Student: The target is a MarR family winged helix-turn-helix transcriptional regulator from Actinomycetes: MSSRKRVGEQIADVMQELIAAAVLTNERIARSVGLNVVDFQTYGVLVRHGGPMTPGQLAQITELPSSTTTRVLDRLEAKGMVRREPDPDDRRKTWVHAVPFDHPGAGAAYASILRQMEEVNAGFTVAELETVVRYLDAVKHVR

The starting nanobody, numbered sequentially along its chain, is: EVQLVESGGGVVQPGGSLRLSCVASRISISTLIIAWYRQTPGNQRDWLATIYTDGSTFYADSVKGRFTVSRDNAKNTVYLQMNSLRPEDTALYYCRDIFGMYWGQGTLVTVSS

Tutor: All the structures and binding effects here come from computer prediction, not laboratory measurement.

Student: The first round changes the binder's methionine 101 to isoleucine, in CDR3. What happens?

Tutor: Met101 rests against Gly107, Tyr110, Ala111 and Leu114 on a target helix. The variant is expected to be a stronger binder and becomes the current lead. Ile101 keeps those contacts except Gly107. Its less flexible, branched side chain may settle more readily onto this hydrophobic patch.

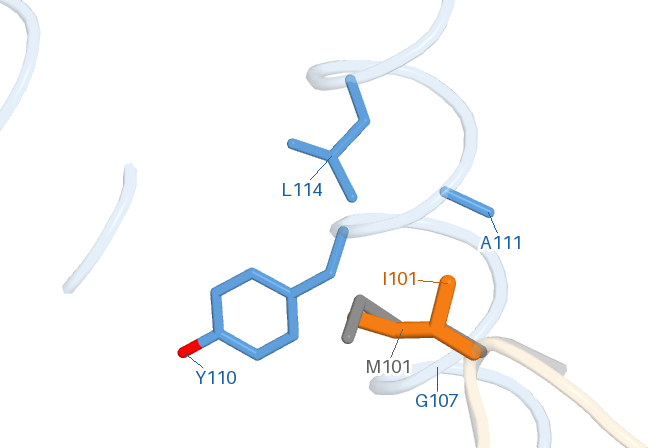
Methionine 101 to isoleucine beside target Gly107, Tyr110, Ala111 and Leu114, with the old side chain gray, the new one orange and the target blue. The close-ups each come from a single predicted structure, whose polar contacts are dashed; some don't hold up in repeat predictions, and the text doesn't count them.

Student: What about serine 56 to aspartate, in CDR2?

Tutor: Ser56 only grazes the target's loop residues Gly51 and Pro52. The change is predicted to impair binding severely. No reliable bound arrangement emerges, and such light contacts don't explain why.

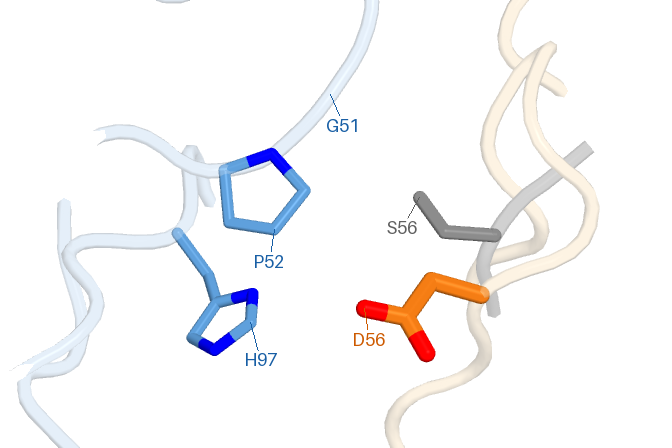
Serine 56 to aspartate near target Gly51, Pro52 and His97.

Student: And isoleucine 101 to threonine?

Tutor: Ile101 covers the target's Tyr110, Ala111 and Leu114. This variant is expected to be a weaker binder. Thr101 reaches only Ala111, and the binder's Trp47 loses target Arg83, though its Arg96 gains a salt bridge to target Asp102. Threonine is probably too short and polar for the patch.

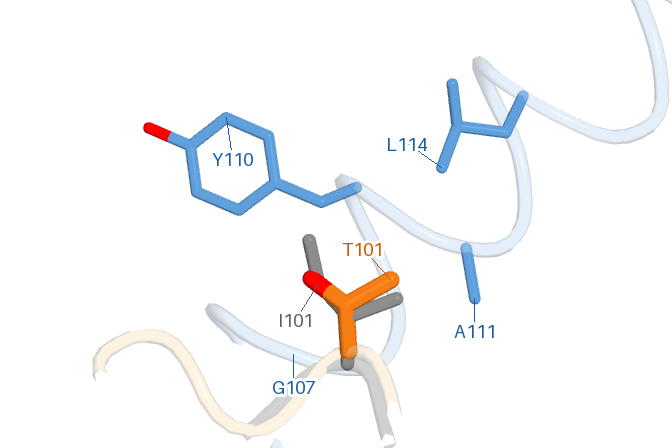
Isoleucine 101 to threonine beside target Tyr110, Ala111 and Leu114.

Student: Suppose we change isoleucine 101 to phenylalanine.

Tutor: That replaces the same helix contact, and the result is expected to be a much weaker binder. The complex cannot be placed with confidence. Perhaps a rigid ring fits poorly where an aliphatic chain sits comfortably.

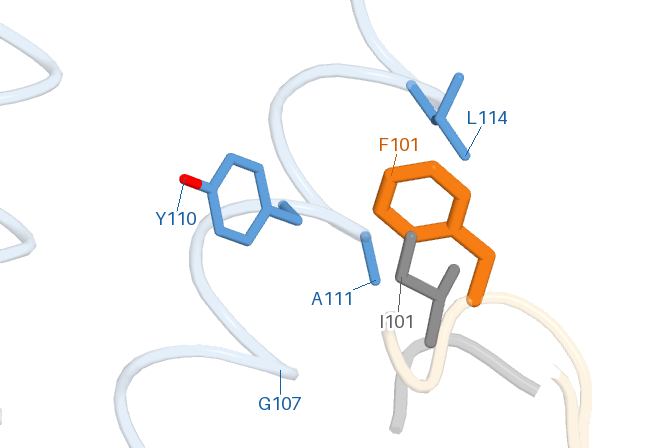
Isoleucine 101 to phenylalanine beside target Tyr110, Ala111 and Leu114.

Student: How about isoleucine 98 to aspartate with glycine 100 to tyrosine, both in CDR3?

Tutor: Ile98 nestles against the target's Val47, Ala98 and Pro100, while the binder's Gly100 skims target Gly107. Together they are predicted to impair binding greatly, leaving no dependable pose. Burying a charge among nonpolar groups could be costly, as could replacing a flexible glycine, but the effects can't be separated.

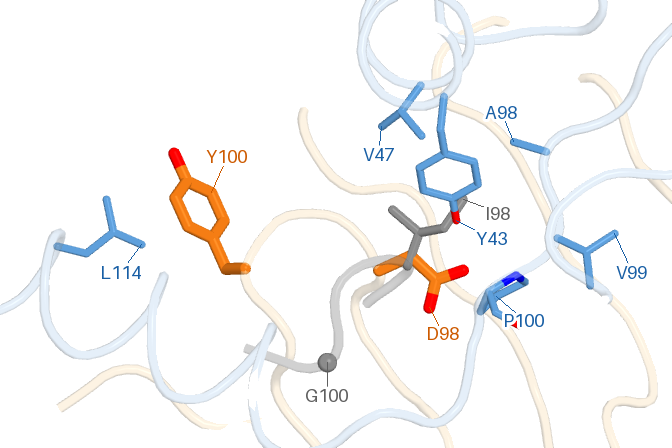
Isoleucine 98 to aspartate and glycine 100 to tyrosine, overlaid on the earlier pose near target Val47, Ala98 and Pro100.

Student: What does aspartate 54 to glycine do in CDR2?

Tutor: Asp54 leans on the target's Gly50, and their backbones share a hydrogen bond. The change is predicted to impair binding. Gly54 hardly reaches Gly50, and the binder's Thr53 loses its own backbone bond there, although the Arg96 salt bridge appears again. Glycine may loosen the turn that aligns these backbones.

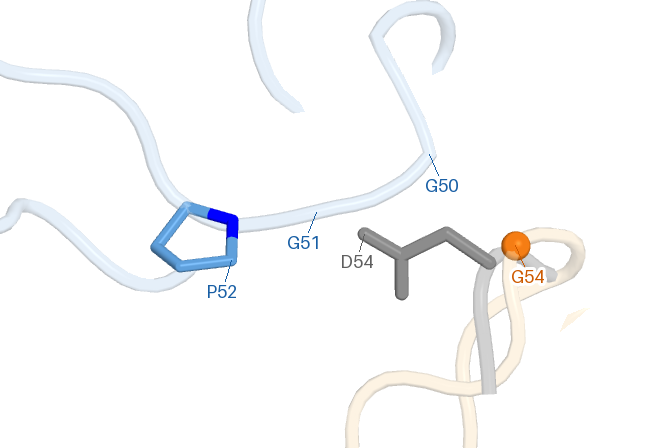
Aspartate 54 to glycine beside target Gly50, Gly51 and Pro52.

Student: And isoleucine 33 to tyrosine, in CDR1?

Tutor: Ile33 touches Val47 on a target helix. The variant is expected to be a far weaker binder. Tyr33 hydrogen-bonds to the target backbone at Leu46, Val47 and Gly50, yet the binder's Thr53 loses its backbone bond to Gly50, Ile98 loses target Ala98, and Trp47 loses target Arg83. The large ring may make its contacts at its neighbors' expense.

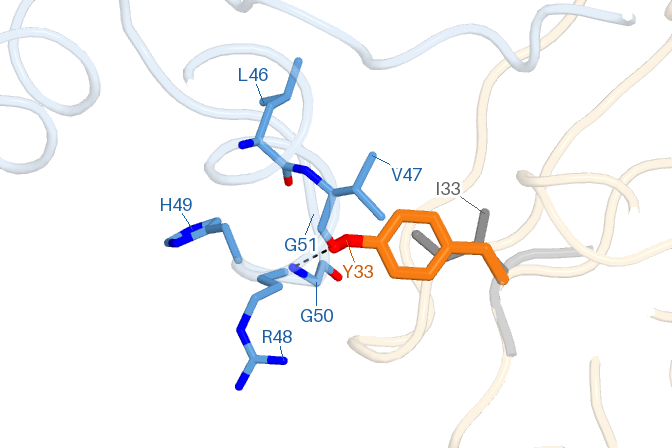
Isoleucine 33 to tyrosine beside target Leu46, Val47 and Gly50.

Student: What about isoleucine 33 to tryptophan with glycine 100 to glutamine?

Tutor: Ile33 sits on target Val47, and Gly100 brushes target Gly107. The pair is predicted to impair binding sharply, and no trustworthy complex results. Crowding at 33 would agree with the tyrosine round, but glutamine may contribute too.

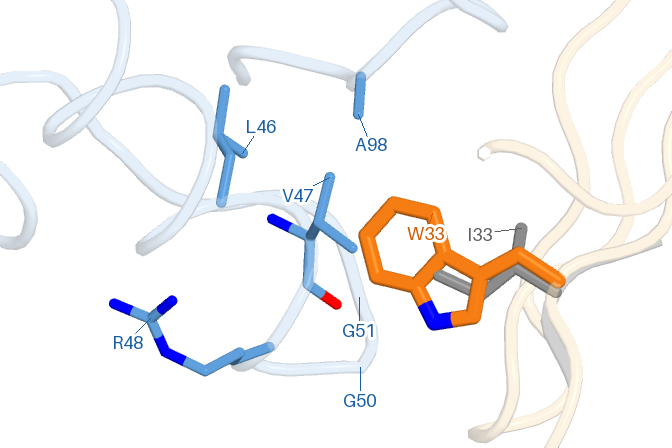
Isoleucine 33 to tryptophan near target Leu46, Val47 and Gly50.

Student: Next is phenylalanine 99 to methionine, in CDR3.

Tutor: Phe99 lies against the target's helical residues Tyr43, Val47 and Tyr110. This change is predicted to improve binding, so it joins Ile101 in the current lead. Met99 retains Val47 and Tyr110. A flexible hydrophobic chain may fit between the helices more easily than a ring, though the contacts alone show no gain.

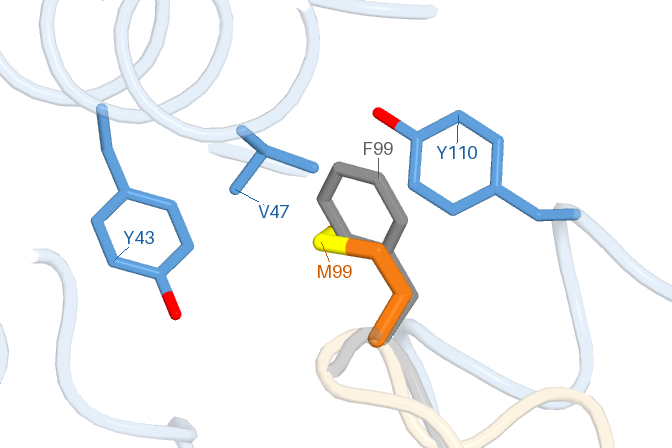
Phenylalanine 99 to methionine among target Tyr43, Val47 and Tyr110.

Student: How does aspartate 54 to phenylalanine fare?

Tutor: Asp54 still makes its backbone bond to target Gly50. With phenylalanine, the design is expected to be a much weaker binder, and its placement becomes uncertain. A bulky nonpolar ring probably suits this close approach to the target's backbone poorly.

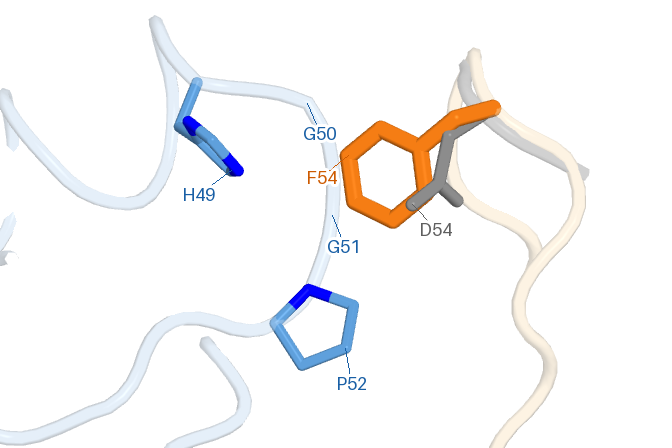
Aspartate 54 to phenylalanine, overlaid on the earlier pose beside target Gly50 and Gly51.

Student: What about threonine 53 to asparagine with phenylalanine 58 to tyrosine, both in CDR2?

Tutor: Thr53 bonds to target Gly50 through its backbone and side chain. Phe58 spans the target's strand residues Arg83, Glu85 and His97, plus Val99. The combination is predicted to impair binding greatly. Asn53 keeps the backbone bond but not the side-chain one, while Tyr58 hydrogen-bonds to Glu85 and leaves His97 and Val99. Either loss might outweigh the new bond.

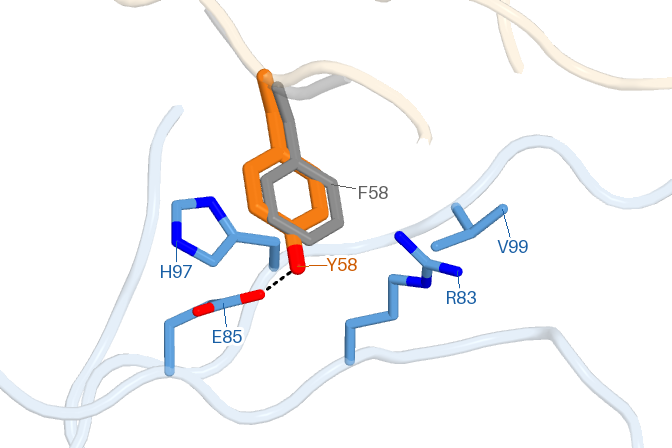
Phenylalanine 58 to tyrosine beside target Arg83, Glu85, His97 and Val99.

Student: And phenylalanine 58 to isoleucine with isoleucine 101 to leucine?

Tutor: Phe58 covers that same strand surface, and Ile101 the target's Tyr110, Ala111 and Leu114. A far weaker binder is expected. Leu101 keeps the helix contacts, while Ile58 no longer reaches Val99. Losing the broad ring may matter, but leucine's different shape can't be ruled out.

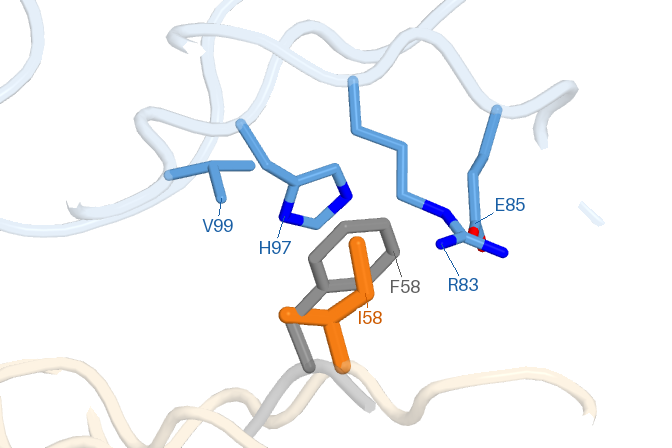
Phenylalanine 58 to isoleucine beside target Arg83, Glu85, His97 and Val99.

Student: What happens with isoleucine 33 to asparagine and aspartate 54 to serine?

Tutor: Ile33 makes nonpolar contact with target Val47, and Asp54 pairs backbones with target Gly50. The variant is expected to be a stronger binder, and both changes enter the current lead. Asn33 hydrogen-bonds to Val47's backbone, and Ser54 adds a side-chain bond to Gly50's. The binder's Tyr52 also gains contact with Gly50, though Thr53 loses its backbone bond. Small polar groups seem to suit this exposed backbone, but neither change can take the credit alone.

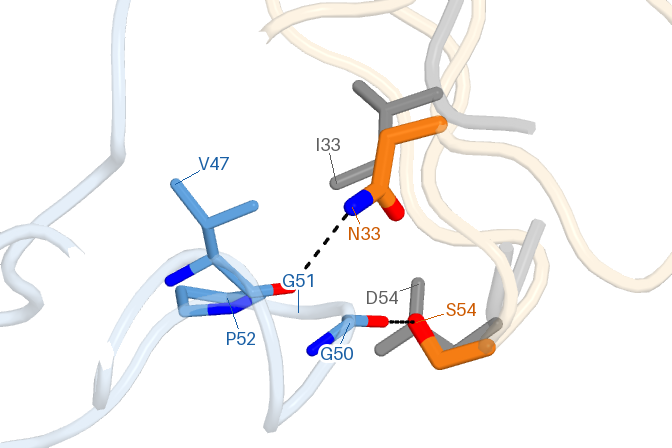
Isoleucine 33 to asparagine and aspartate 54 to serine beside target Val47 and Gly50.

Student: How about serine 54 to asparagine with isoleucine 98 to tryptophan?

Tutor: Ser54 bonds to target Gly50, and Ile98 touches target Val47, Ala98, Val99 and Pro100. These changes are predicted to impair binding. Asn54 lacks serine's side-chain bond, and Trp98 loses Val99. The binder's Tyr52 trades its bond to target Ala98 for one to His97, and Tyr37 leaves target Pro100. Tryptophan may be displacing its neighbors, though asparagine could also be responsible.

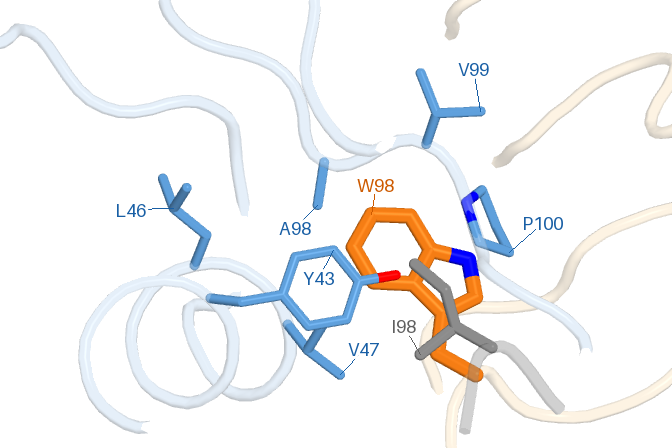
Isoleucine 98 to tryptophan among target Val47, Ala98, Val99 and Pro100.

Student: And serine 56 to aspartate with glycine 100 to aspartate?

Tutor: Ser56 grazes target Pro52, and Gly100 lies lightly against target Gly107 and Ala108. This design is expected to be a weaker binder. Asp56 rests on Pro52, while Asp100 comes near the target's Asp102, where like charges may repel. Asp56 was unfavorable by itself in an earlier lead, so the blame is unclear.

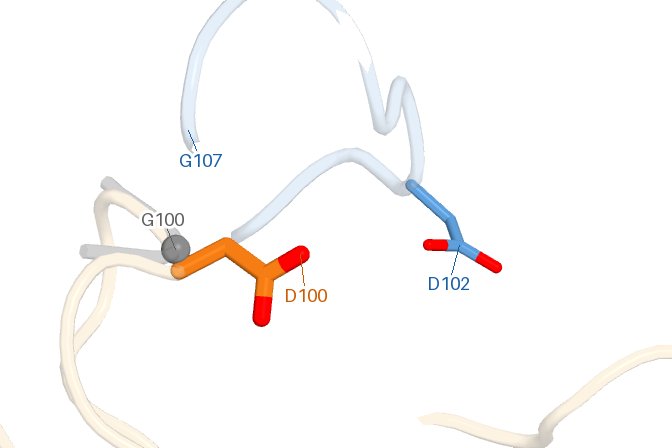
Glycine 100 to aspartate near target Asp102 and Gly107.

Student: What about glycine 100 to methionine?

Tutor: Gly100 has only those faint contacts with target Gly107 and Ala108. The change is predicted to impair binding severely. Met100 finds no stable partner, the binder's Ile98 loses target Ala98, and its Met99 loses Tyr110 and Tyr43, which it also reaches in the current lead. Glycine probably permits a CDR3 shape that positions those neighbors.

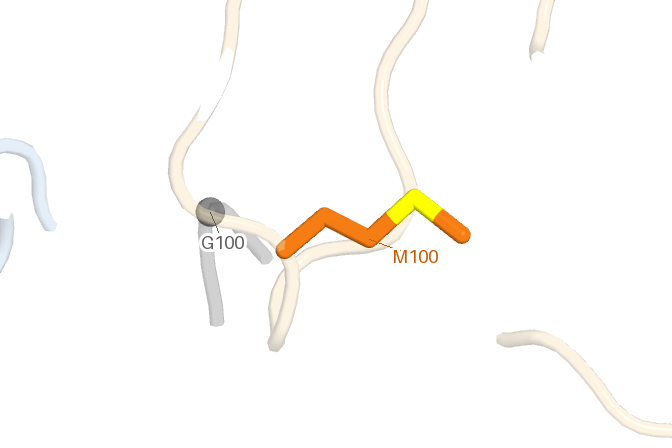
Glycine 100 to methionine, with the old binder overlaid on the new pose and no target residue close enough to draw.

Student: How does serine 54 to tyrosine fare?

Tutor: Ser54 holds target Gly50 through both backbone and hydroxyl. With tyrosine, the design is expected to be a much weaker binder. Tyr54 keeps the backbone bond but only rests its side chain on Gly50, and the binder's Phe58 loses target Val99. As with phenylalanine, a ring appears too bulky here.

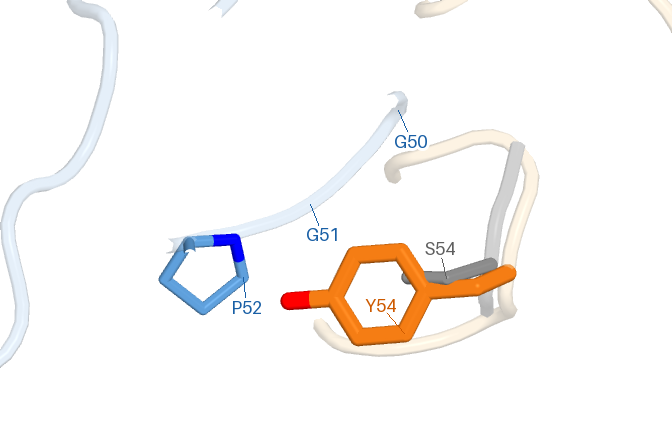
Serine 54 to tyrosine beside target Gly50, Gly51 and Pro52.

Student: And tyrosine 52 to phenylalanine in CDR2, with arginine 96 to lysine in CDR3?

Tutor: Tyr52 lies on target Gly50 and Gly51 and hydrogen-bonds to the backbone of target Ala98. Arg96 just brushes target Pro100 and Phe101. The pair is predicted to impair binding greatly, with no credible pose. Removing tyrosine's hydroxyl is a plausible cause, but lysine's part is unknown.

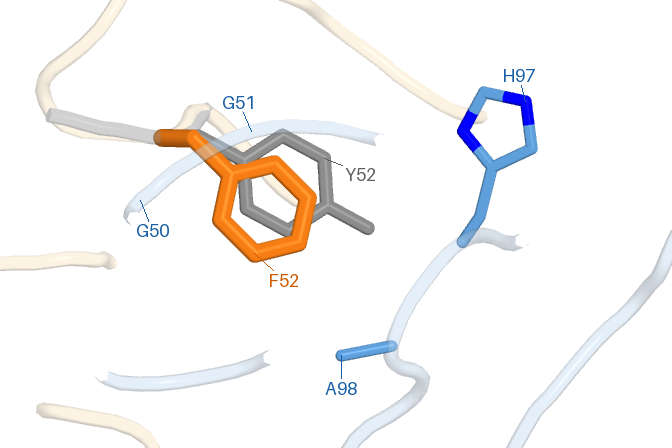
Tyrosine 52 to phenylalanine, overlaid on the earlier pose beside target Gly50, Gly51 and Ala98.

Student: Which design comes out best overall?

Tutor: The one carrying isoleucine 33 to asparagine, aspartate 54 to serine, phenylalanine 99 to methionine and methionine 101 to isoleucine. It is expected to be a far stronger binder than the start, with a confidently modelled interface: EVQLVESGGGVVQPGGSLRLSCVASRISISTLNIAWYRQTPGNQRDWLATIYTSGSTFYADSVKGRFTVSRDNAKNTVYLQMNSLRPEDTALYYCRDIMGIYWGQGTLVTVSS

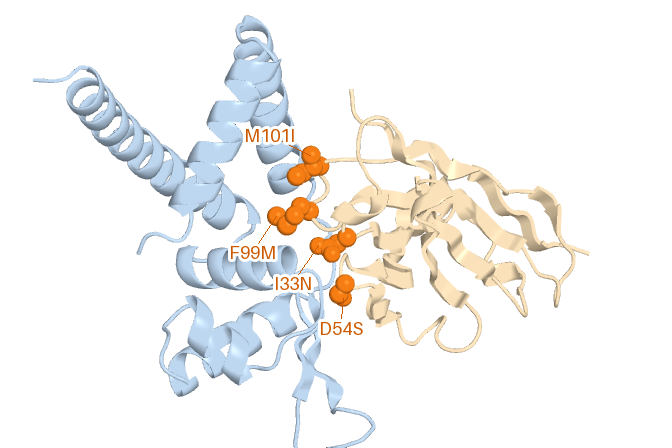
The whole final complex, with the target pale blue, the binder pale orange and side chains that differ from the start as orange spheres.

Student: So what does this target want from a binder?

Tutor: The predictions favor aliphatic CDR3 side chains on its hydrophobic surfaces: Ile98 against target Val47 and Ala98 through Pro100, Met99 between Tyr43, Val47 and Tyr110, and Ile101 on Tyr110, Ala111 and Leu114. Glycine remains the preferred residue at binder position 100.

For the target's exposed backbone at Val47 and Gly50, they favor small hydrogen-bonding side chains: Asn33 and Ser54, judged together, alongside Thr53. The best design also keeps Tyr52 bonded to target Ala98 and Phe58 across the strands. In the framework, Ala35 from neighboring CDR1 joins Tyr37 and Trp47 around target Pro100, and Arg45 forms a salt bridge with target Asp102.

The predictions disfavor aromatic rings at binder positions 33, 54 and 101, threonine at 101, glycine at 54 and aspartate at 56. An added hydrogen bond does not appear to help when the surrounding contacts are lost.